# Antibody Recognition of a Secundilactobacillus Surface Layer Protein

The target was a surface layer protein A domain-containing protein from Secundilactobacillus, possibly a single domain of it.

Target sequence: MYIKYKWLLTGIVATLVGVTGTSLTATASTWHKGTPSILRGKYYRTKIKYGYQKLPQFYYLHGTKHTVYLTPSQSDSTGGSSVYYKRSGKTYQLRMKGFMWQEYGLTYMKVKQLSSKKVSVNMNSSHWTMTRFYHFPKYHGKAVR

The binder was an antibody Fv, with this starting sequence: VH: EVQLVESGGGLVQPGGSLRLSCAASGLTYDFNALRWVRQAPGKGLEWVSLISHPGYPLYADSVKGRFIISRHNSKNILYLQMNSLRAEDTAVYFCARPLNSPKGLVWGQGTAVTVSA VL: DIQLTQSPSFLSASVGDRVTITCRASQGISNYLAWYQQKPGRAPKLLIYAASRLLSGVPSRFSGSGSGTVFTLTISSLQPEDFATYYCQQFYGPPYTFGQGTKLEIK

Predicted structure:
């Protein structure tokens, strides 16, 4: 299986102002600074295939306080820093500054919570369905991490 | 600024072993894959190995079974244990990693390995 | 394994010339290709990623194009500091192979 790392970028940095005054609900019109709680400190992955040299091949999604990583298991990390999001129901629209294998500027990711342990992820023209996990798949009979 | 420094190269006889290290400074922990690339004297670049953040090691066929890549994520150290060395393993070995920023790849200056009697 | 073949392997040119280096992949790799410059005794330096995207700080005389199996690196007006060896590398899938290199000498 081949690893894809192309991302769409824009060269424009938007300053987010989170003024919520008496607006409707702060939900739909306000960008919130940071990664959403469904991603922060949590790991999600696609189904596992066994790729090059029969090693586990999958994508995984992980969030820190301000950074989201979307990482192929056999290649470089991708994703973005300086994350902001808007929420509409179970759908989160993320805006971030993309990493090296993407153009500088704004990069977008849509995450929809499908269940307590499952998300769908759209980025550029790519789509993944991902399930929460707690241990990286074993390699040579060992859990990695 | 991030710097990578390779060490552990030297002169060794065929069948011998060496352990290369690559230490990063000026870098906080991140989730990037780390790699070794080598260049024999007067020759081109050859991808040798990559270790992903979860610790999955990938090897060029020419070194698989003889070389062992490993990483210590919290210390930002990359290793290459080279066993059963052959003359064709003679090269400068570079470590490299992408940055979680638009500044591209960081390369070390390389460490020389010479395998001869 | 995806093989990358560069042409020419050796190129001699004068300051001010336009030079073009080609990288051909043994199968389609979309735009998952990078170009590197390497000067003698130094580590490689990334110039172009995703076939056509210049890395920040790379002079605008460098450009990349192509998709699928054929890719080009062009230097529109060769400068003395462009004397180097140039490599392509694919990121489509492991093993992450390099081209054999193109040595560019300034006459």
């Amino acid at each position: 299986m081949y690893i894809k790392y192309k991302w769409l970028l824009t060269g424009i940095v938007a300053t987010l102002v989170g003024v919520t005054g008496t607006s409707l609900t702060a939900t739909a019109s306000t960008w919130h600074k940071g990664t959403p709680s469904i991603l922060r400190g949590k790991y999600y992955r696609t189904k596992i295939k066994y790729g090059y040299q029969k090693l586990p091949q999958f994508y995984y999604l992980h969030g820190t306080k301000h950074t989201v990583y979307l990482t192929p298991s056999q290649s470089d990390s991708t994703g973005g820093s300086s994350v902001y999001y808007k929420r509409s129901g179970k759908t989160y629209q993320l805006r971030m500054k993309g990493f090296m294998w993407q153009e500088y500027g704004l990069t977008y990711m849509k995450v929809k919570q499908l269940s307590s342990k499952k998300v769908s992820v759209n980025m550029n023209s790519s789509h993944w369905t991902m399930t929460r996990f707690y241990h990286f798949p074993k390699y040579h009979g060992k859990a990695v991490r | 600024e991030v710097q990578l420094v390779e060490s552990g190269g030297g002169l060794v006889q065929p069948g011998g072993s060496l352990r290369l290290s690559c230490a990063a400074s000026g870098l906080t922990y991140d989730f990037n894959a780390l790699r070794w690339v080598r260049q024999a004297p007067g020759k081109g670049l050859e991808w040798v190995s990559l270790i992903s953040h979860p610790g999955y090691p990938l090897y060029a066929d020419s070194v698989k079974g003889r070389f062992i890549i490993s990483r210590h994520n919290s210390k930002n150290i990359l290793y290459l244990q080279m066993n059963s060395l052959r003359a064709e393993d003679t090269a400068v070995y570079f470590c490299a990693r992408p940055l979680n920023s638009p500044k591209g790849l960081v390369w070390g200056q390389g460490t020389a390995v010479t395998v001869s009697a | 394994d995806i093989q990358l073949t560069q042409s020419p392997s050796f190129l001699s040119a004068s300051v001010g010339d336009r030079v073009t280096i080609t990288c051909r992949a043994s199968q389609g790799i979309s735009n998952y290709l990078a170009w590197y410059q390497q000067k003698p005794g130094r580590a490689p330096k990334l110039l172009i990623y995703a076939a056509s995207r210049l890395l920040s700080g790379v002079p605008s005389r460098f450009s990349g194009s192509g998709s699928g199996t054929v890719f080009t690196l062009t230097i529109s007006s060769l400068q003395p500091e462009d004397f180097a060896t140039y490599y392509c590398q694919q990121f489509y899938g492991p093993p992450y192979t390099f081209g054999q290199g193109t040595k560019l000498e300034i006459k």

Numbering runs sequentially along each chain shown, and antibody residues are labelled heavy or light. The site on the target combined strands rich in aromatic residues, including Y52, F58, Y60, H62 and Y69, with loop stretches at S73 to S77, F99 to Y104 and F136 to Y139.

All structures and outcomes here were computed, and none was confirmed by experiment. Each variant carried one or two swaps and was compared with the template, the best design up to that point.

## 1. Heavy P57Y and light R53H

Heavy P57Y in CDR-H2, paired with light R53H in CDR-L2, came out far behind in the prediction. Heavy P57 had rested against target Y139, and light R53 had formed a salt bridge with target E103. The antibody adopted a different pose, in which the tyrosine only grazed target V144 and the histidine had no steady partner. Either swap could have been responsible, and the starting design remained the template.

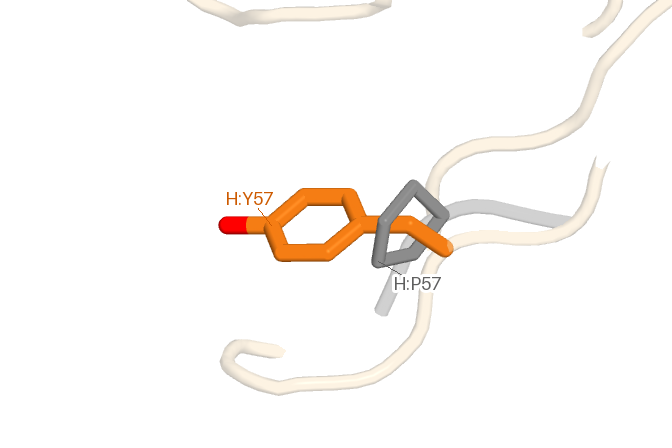
Heavy P57Y, with the old binder laid onto the new pose, has its old side chain in gray and its new one in orange, while target residues, blue in close-ups, lie too far away to be drawn. These views use one predicted model apiece and draw its polar contacts as dashes; the text counts only contacts that most of the models share.

## 2. Heavy P57W and light N31W

Combining heavy P57W with light N31W in CDR-L1 gave a much poorer predicted binder. Light N31 had made no consistent contact, whereas heavy P57 had lain on target Y139. The variant could not be placed reliably on the target, so contacts could not explain what either tryptophan did.

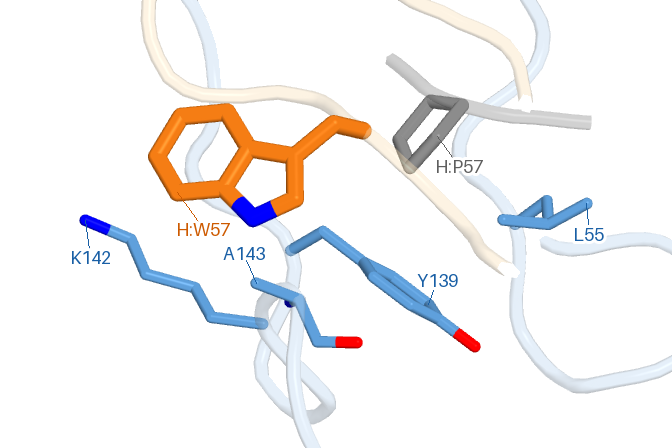
Heavy P57W is shown with target L55, Y139, K142 and A143.

## 3. Heavy F31R and heavy P54Q

With heavy F31R in CDR-H1 and heavy P54Q in CDR-H2, the antibody was expected to be a weaker binder. Arginine kept the contact with target Y69 and the backbone hydrogen bond to target S77, but lost target H62. Glutamine retained target F136 and gave up target Y60. The pose shifted, and heavy S52 lost its bond to the backbone of target S73. Flexible polar chains may have covered this aromatic surface less well than the rings they replaced.

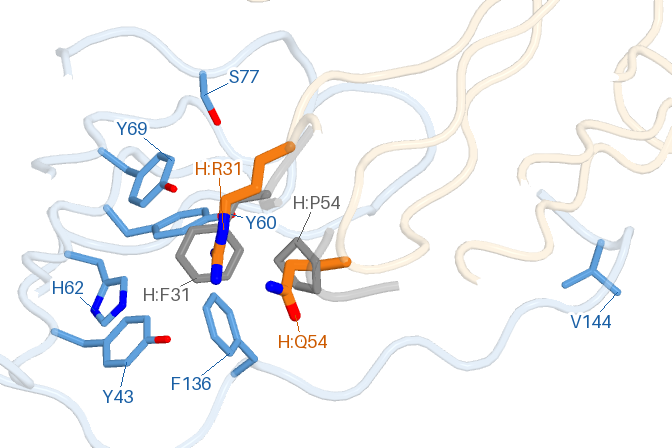
Heavy F31R and heavy P54Q appear among target Y60, H62, Y69, S77 and F136.

## 4. Heavy P57Y

On its own, heavy P57Y fell far behind the template in the prediction. The pose again changed, exchanging the proline's packing against target Y139 for glancing contacts with target A143 and R145. This swap was therefore sufficient for a large loss without light R53H. The bulky ring probably fitted poorly into the original arrangement.

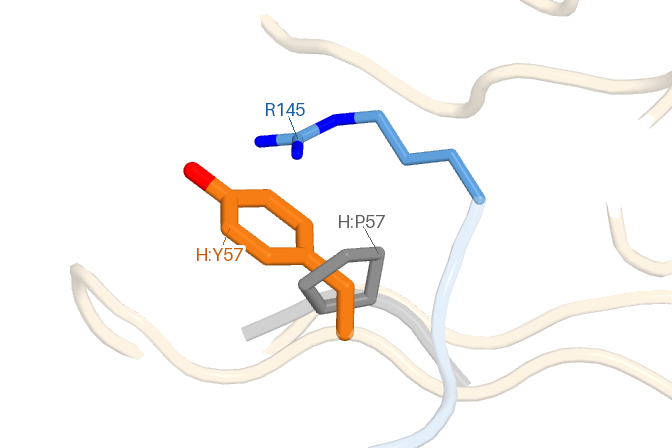
Heavy P57Y is drawn with target R145, with the old binder laid onto the new pose.

## 5. Heavy P57S

Heavy P57S left predicted binding about unchanged. Serine gave up target Y139 and only brushed target Q53 and L55, while a shift in pose separated light Y32 from target Y5 and K6. Neither the proline ring nor its contact appeared essential, which suggested that tyrosine's difficulty had been its bulk. The template kept its proline.

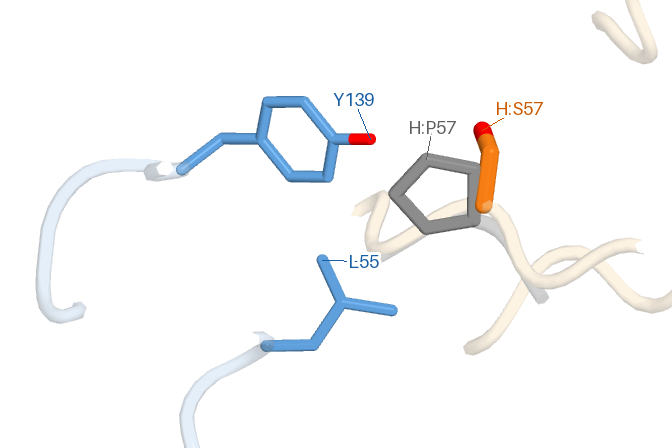
Heavy P57S is shown beside target L55 and Y139.

## 6. Heavy Y56H and light S56V

The variant bearing heavy Y56H in CDR-H2 and light S56V in CDR-L2 was a far poorer predicted binder. Heavy Y56 had nestled among target P56, F58, S73, Y139 and V144. Histidine preserved its hydrogen bond to the backbone of target P137 but no longer reached target F58, S73 or V144, and the pose shifted. The valine, at a previously unengaged position, just skimmed target Q102. Reduced packing by the smaller ring was the likelier cause, although the swaps were not separated.

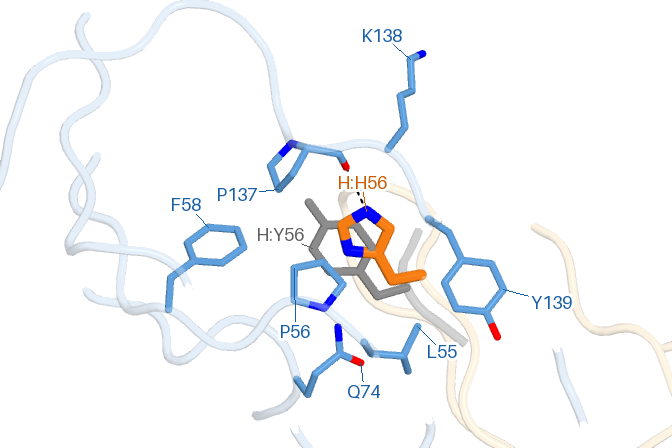
Heavy Y56H appears with target L55, P56, F58, P137 and Y139.

## 7. Heavy P98S and heavy P102S

Two CDR-H3 swaps, heavy P98S and heavy P102S, together came out behind in the prediction. Heavy S98 still met target D76, but heavy S102 lost the proline's contact with target Y104 and lay loosely near target S75 and D76. The pose moved, and the salt bridge from light R53 to target E103 disappeared. Proline restricts the backbone, so replacing both may have loosened the loop.

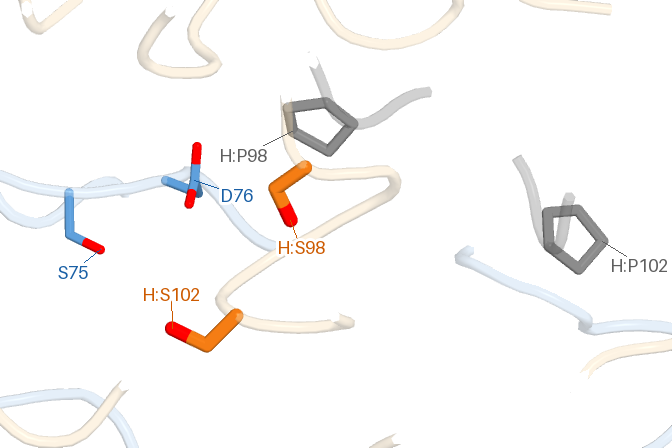
Heavy P98S and heavy P102S are shown with target S75 and D76, with the old binder laid onto the new pose.

## 8. Light L33V

Light L33V in CDR-L1 came out level in the prediction. Neither leucine nor valine made steady contact with the target, so a conservative hydrophobic swap plausibly had little to disturb. It was not carried forward.

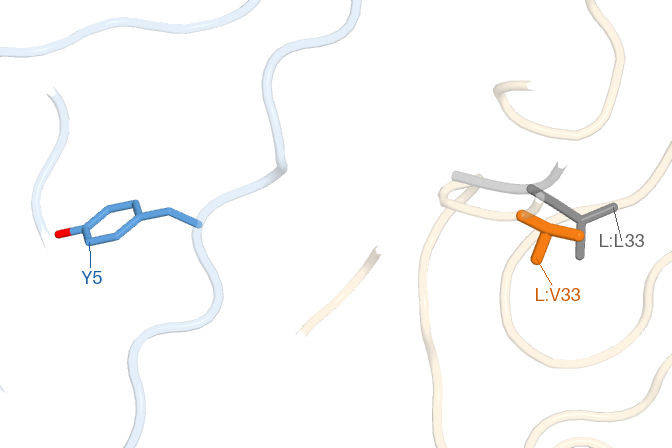
Light L33V is drawn with target Y5.

## 9. Heavy P54L and heavy P57W

A much weaker binder was expected when heavy P54L and heavy P57W were combined in CDR-H2. Locally, the contacts looked richer: leucine kept target Y60 and F136 and added target S73, while tryptophan lay against target Y139 and H140, with a backbone hydrogen bond to the former. However, the pose shifted, breaking the salt bridge between heavy R35 and target D76 and removing packing at target Q74 and Y104. Losses elsewhere apparently outweighed the local gains.

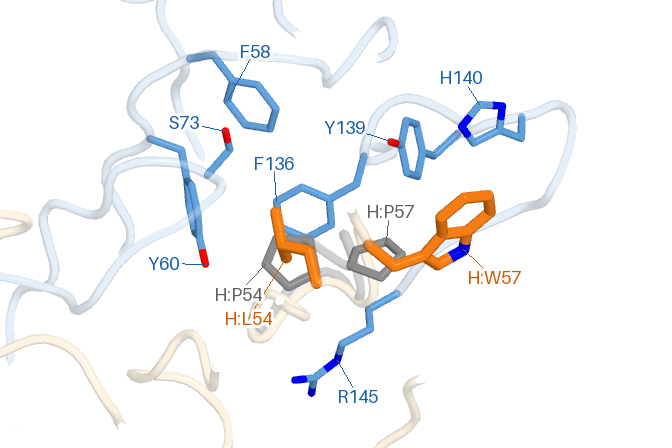
Heavy P54L and heavy P57W appear with target Y60, S73, F136, Y139 and H140.

## 10. Heavy N32K and heavy L58Y

Heavy N32K in CDR-H1 and heavy L58Y in CDR-H2 produced a poorer predicted binder. Lysine, like asparagine, made only marginal contact near target S77, and tyrosine met the same target residues as leucine: Y52, L55 and Q74. These direct contacts did not explain the result. A shift in pose may have contributed, since it parted heavy P102 from target Y104 and light Y32 from target Y5 and K6.

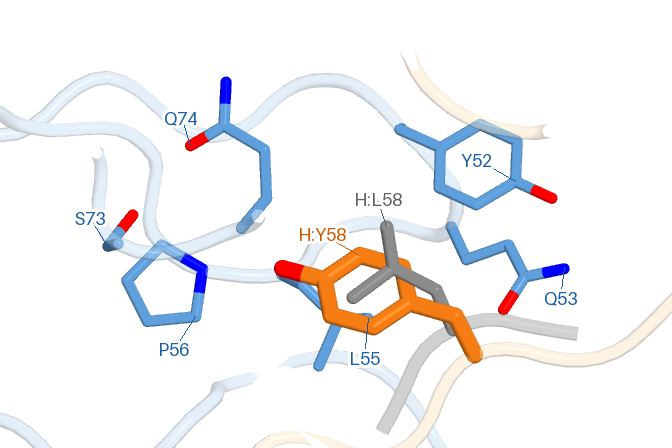
Heavy L58Y is shown among target Y52, Q53, L55 and Q74.

## 11. Heavy H53R and heavy P57F

The prediction placed the CDR-H2 pair heavy H53R and heavy P57F behind the template. Arginine only grazed target Y60, as histidine had. Phenylalanine lost target Y139 and scarcely reached target L55, and in the shifted pose heavy F31 left target H62 and heavy L58 left target Y52. Although the blame could not be divided, an aromatic residue at heavy 57 had again accompanied a loss.

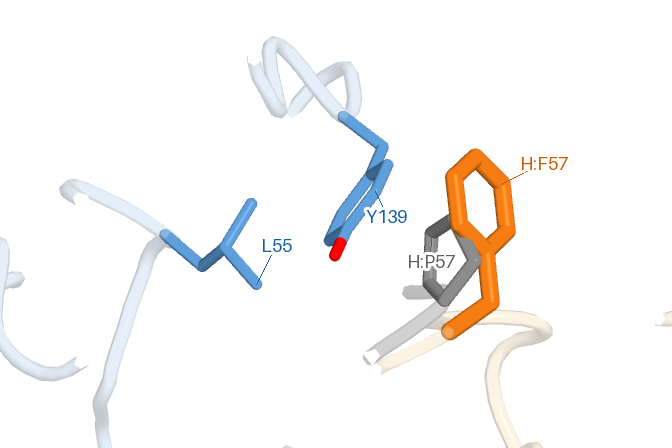
Heavy P57F is drawn beside target L55 and Y139.

## 12. Heavy R35H

The single swap heavy R35H in CDR-H1 was expected to make a far weaker binder. Arginine had formed a salt bridge with target D76, which the shorter, mostly neutral histidine hardly reached. The pose shifted, and new contacts, including a backbone hydrogen bond from heavy A33 to target D76, did not compensate. This aspartate appeared to need a partner with both length and positive charge.

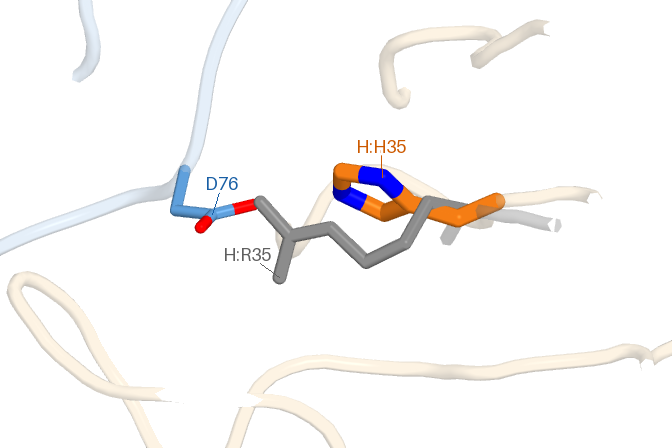
Heavy R35H is shown with target D76.

## 13. Heavy K103D and heavy L105I

Heavy K103D and heavy L105I, both in CDR-H3, came out ahead in the prediction. Leucine had only skimmed target M100, whereas isoleucine settled against it, as did light Y49. Light R53 lost its salt bridge to target E103, and neither residue at heavy 103 had a steady target contact. Closer hydrophobic packing around the methionine was a plausible explanation, but an indirect effect of the charge reversal could not be excluded. Both swaps entered the template.

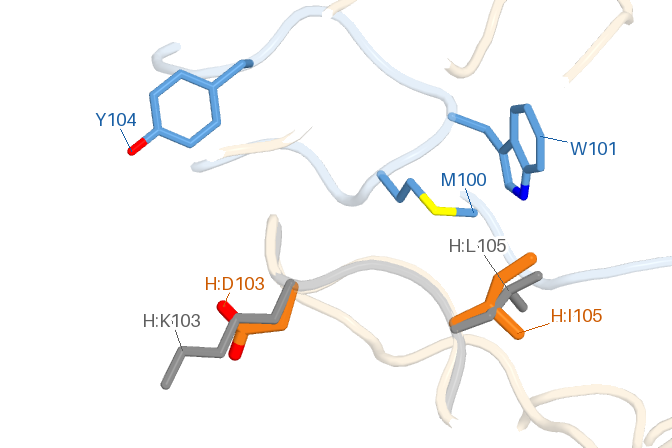
Heavy K103D and heavy L105I appear with target M100, W101 and Y104.

## 14. Heavy F31H

Made on the new template, heavy F31H in CDR-H1 gave a better predicted binder. Histidine kept the phenylalanine's contacts with target H62 and Y69, extended them to target Y60 and T71, and hydrogen-bonded to that threonine, though the backbone bond to target S77 was lost. Nearby, heavy Y29 engaged target Y69 and heavy N32 met target D76. A compact polar ring seemed to suit this aromatic, hydroxyl-rich patch better than either phenylalanine or the arginine tried earlier. The swap was carried forward.

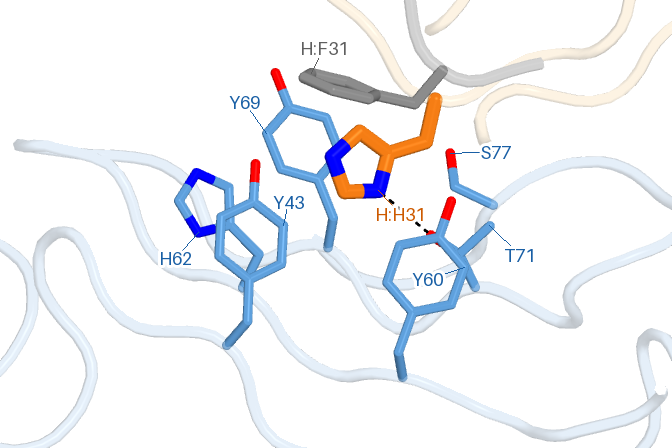
Heavy F31H is shown among target Y60, H62, Y69, T71 and S77.

## 15. Heavy H53S

Heavy H53S in CDR-H2 fell behind the updated template in the prediction. The histidine, marginal in the starting design, had by now gained a hydrogen bond to target Y60 and packing against target F136. Serine retained only a faint contact with the tyrosine, presumably because it was too short. Heavy Y29 also lost target Y69, and heavy H31 lost target H62, suggesting that the neighbouring loops supported each other.

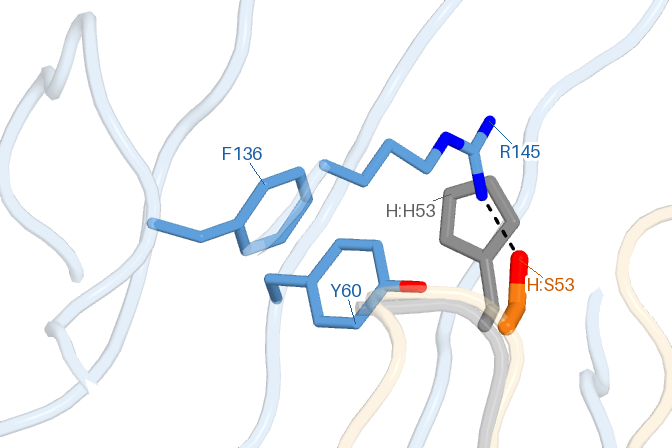
Heavy H53S is drawn with target Y60, F136 and R145.

## 16. Heavy D30E and heavy P102V

With heavy D30E in CDR-H1 and heavy P102V in CDR-H3, a weaker binder was expected. In this template the old residues only brushed target Y69 and Y104, respectively, and their replacements found no steady partners. The cost may have been indirect: heavy Y29 lost its backbone bond to target Y69, heavy H31 its packing with target T71, and heavy N32 its packing with target D76. Neither swap was tested alone.

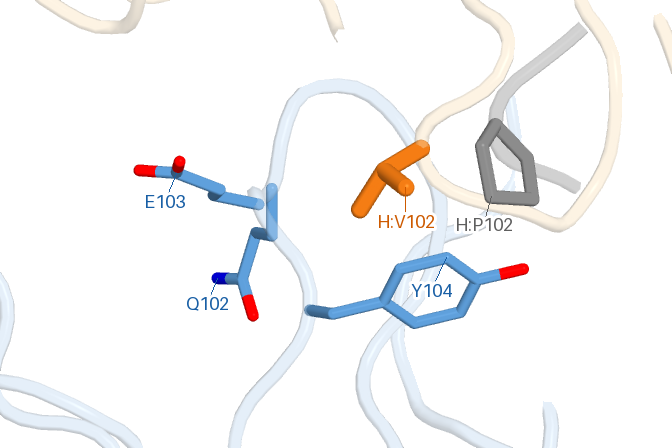
Heavy P102V appears with target Q102, E103 and Y104.

## 17. Light Y49L and light F91Q

Light Y49L in the framework and light F91Q in CDR-L3 yielded a roughly equal predicted binder. Leucine covered target M100 and W101 as tyrosine had, and glutamine took over the phenylalanine's contact with target W101. Heavy P98 and light R53 gained contacts with target M100, while heavy P54 lost target S73. This loop apparently did not require aromatic partners, and the template stayed as it was.

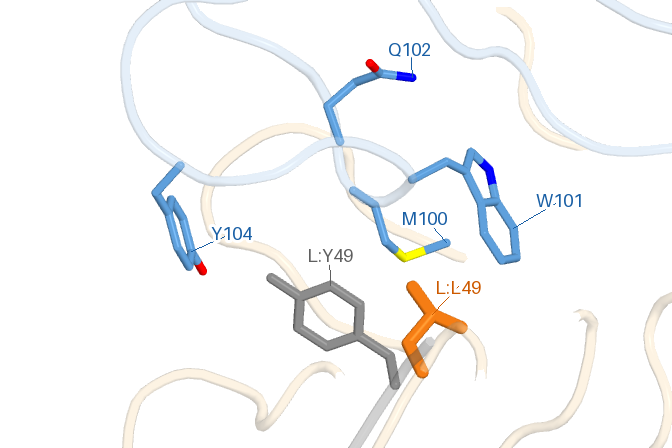
Light Y49L is shown with target M100, W101, Q102 and Y104.

## The resulting design

The best design was variant 14, carrying heavy F31H, heavy K103D and heavy L105I. It came out far ahead of the starting antibody in the prediction, and its interface was modelled with confidence.

Final sequence: VH: EVQLVESGGGLVQPGGSLRLSCAASGLTYDHNALRWVRQAPGKGLEWVSLISHPGYPLYADSVKGRFIISRHNSKNILYLQMNSLRAEDTAVYFCARPLNSPDGIVWGQGTAVTVSA VL: DIQLTQSPSFLSASVGDRVTITCRASQGISNYLAWYQQKPGRAPKLLIYAASRLLSGVPSRFSGSGSGTVFTLTISSLQPEDFATYYCQQFYGPPYTFGQGTKLEIK

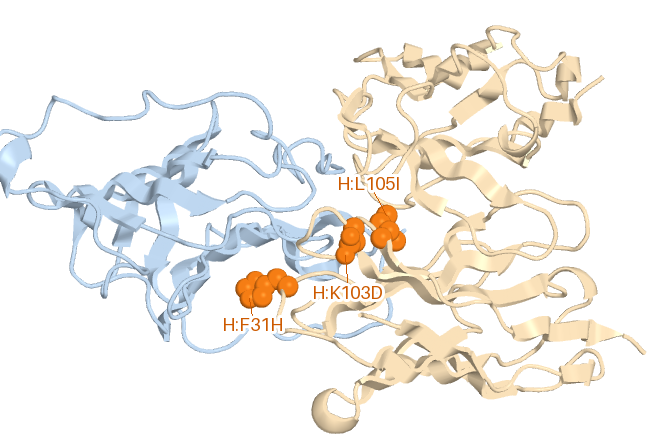
The whole final complex is shown with the target in pale blue, the binder in pale orange and the side chains that differ from the start as orange spheres.

## What the target wanted from a binder

The predictions favored an interface carried mainly by CDR-H1 and CDR-H2. Single swaps supported a long, positive arginine at heavy 35 opposite target D76, a hydrogen-bonding histidine at heavy 31 beside target T71, and another histidine at heavy 53 against target Y60 and F136.

Paired swaps gave less certain support to tyrosine at heavy 56, among target P56, F58 and Y139, to proline at heavy 54 and heavy 102, and to leucine at heavy 58. Isoleucine at heavy 105, against target M100, was favored together with aspartate at heavy 103. The light chain seemed more forgiving: light 49 and light 91 jointly accepted nonaromatic residues, and one variant came out ahead despite losing the salt bridge to target E103.

The predictions disfavored aromatic bulk at heavy 57, where proline or serine sufficed, and shorter side chains at heavy 35, heavy 53 and probably heavy 56. They favored refining contacts within the existing pose, since no variant that moved it came out ahead.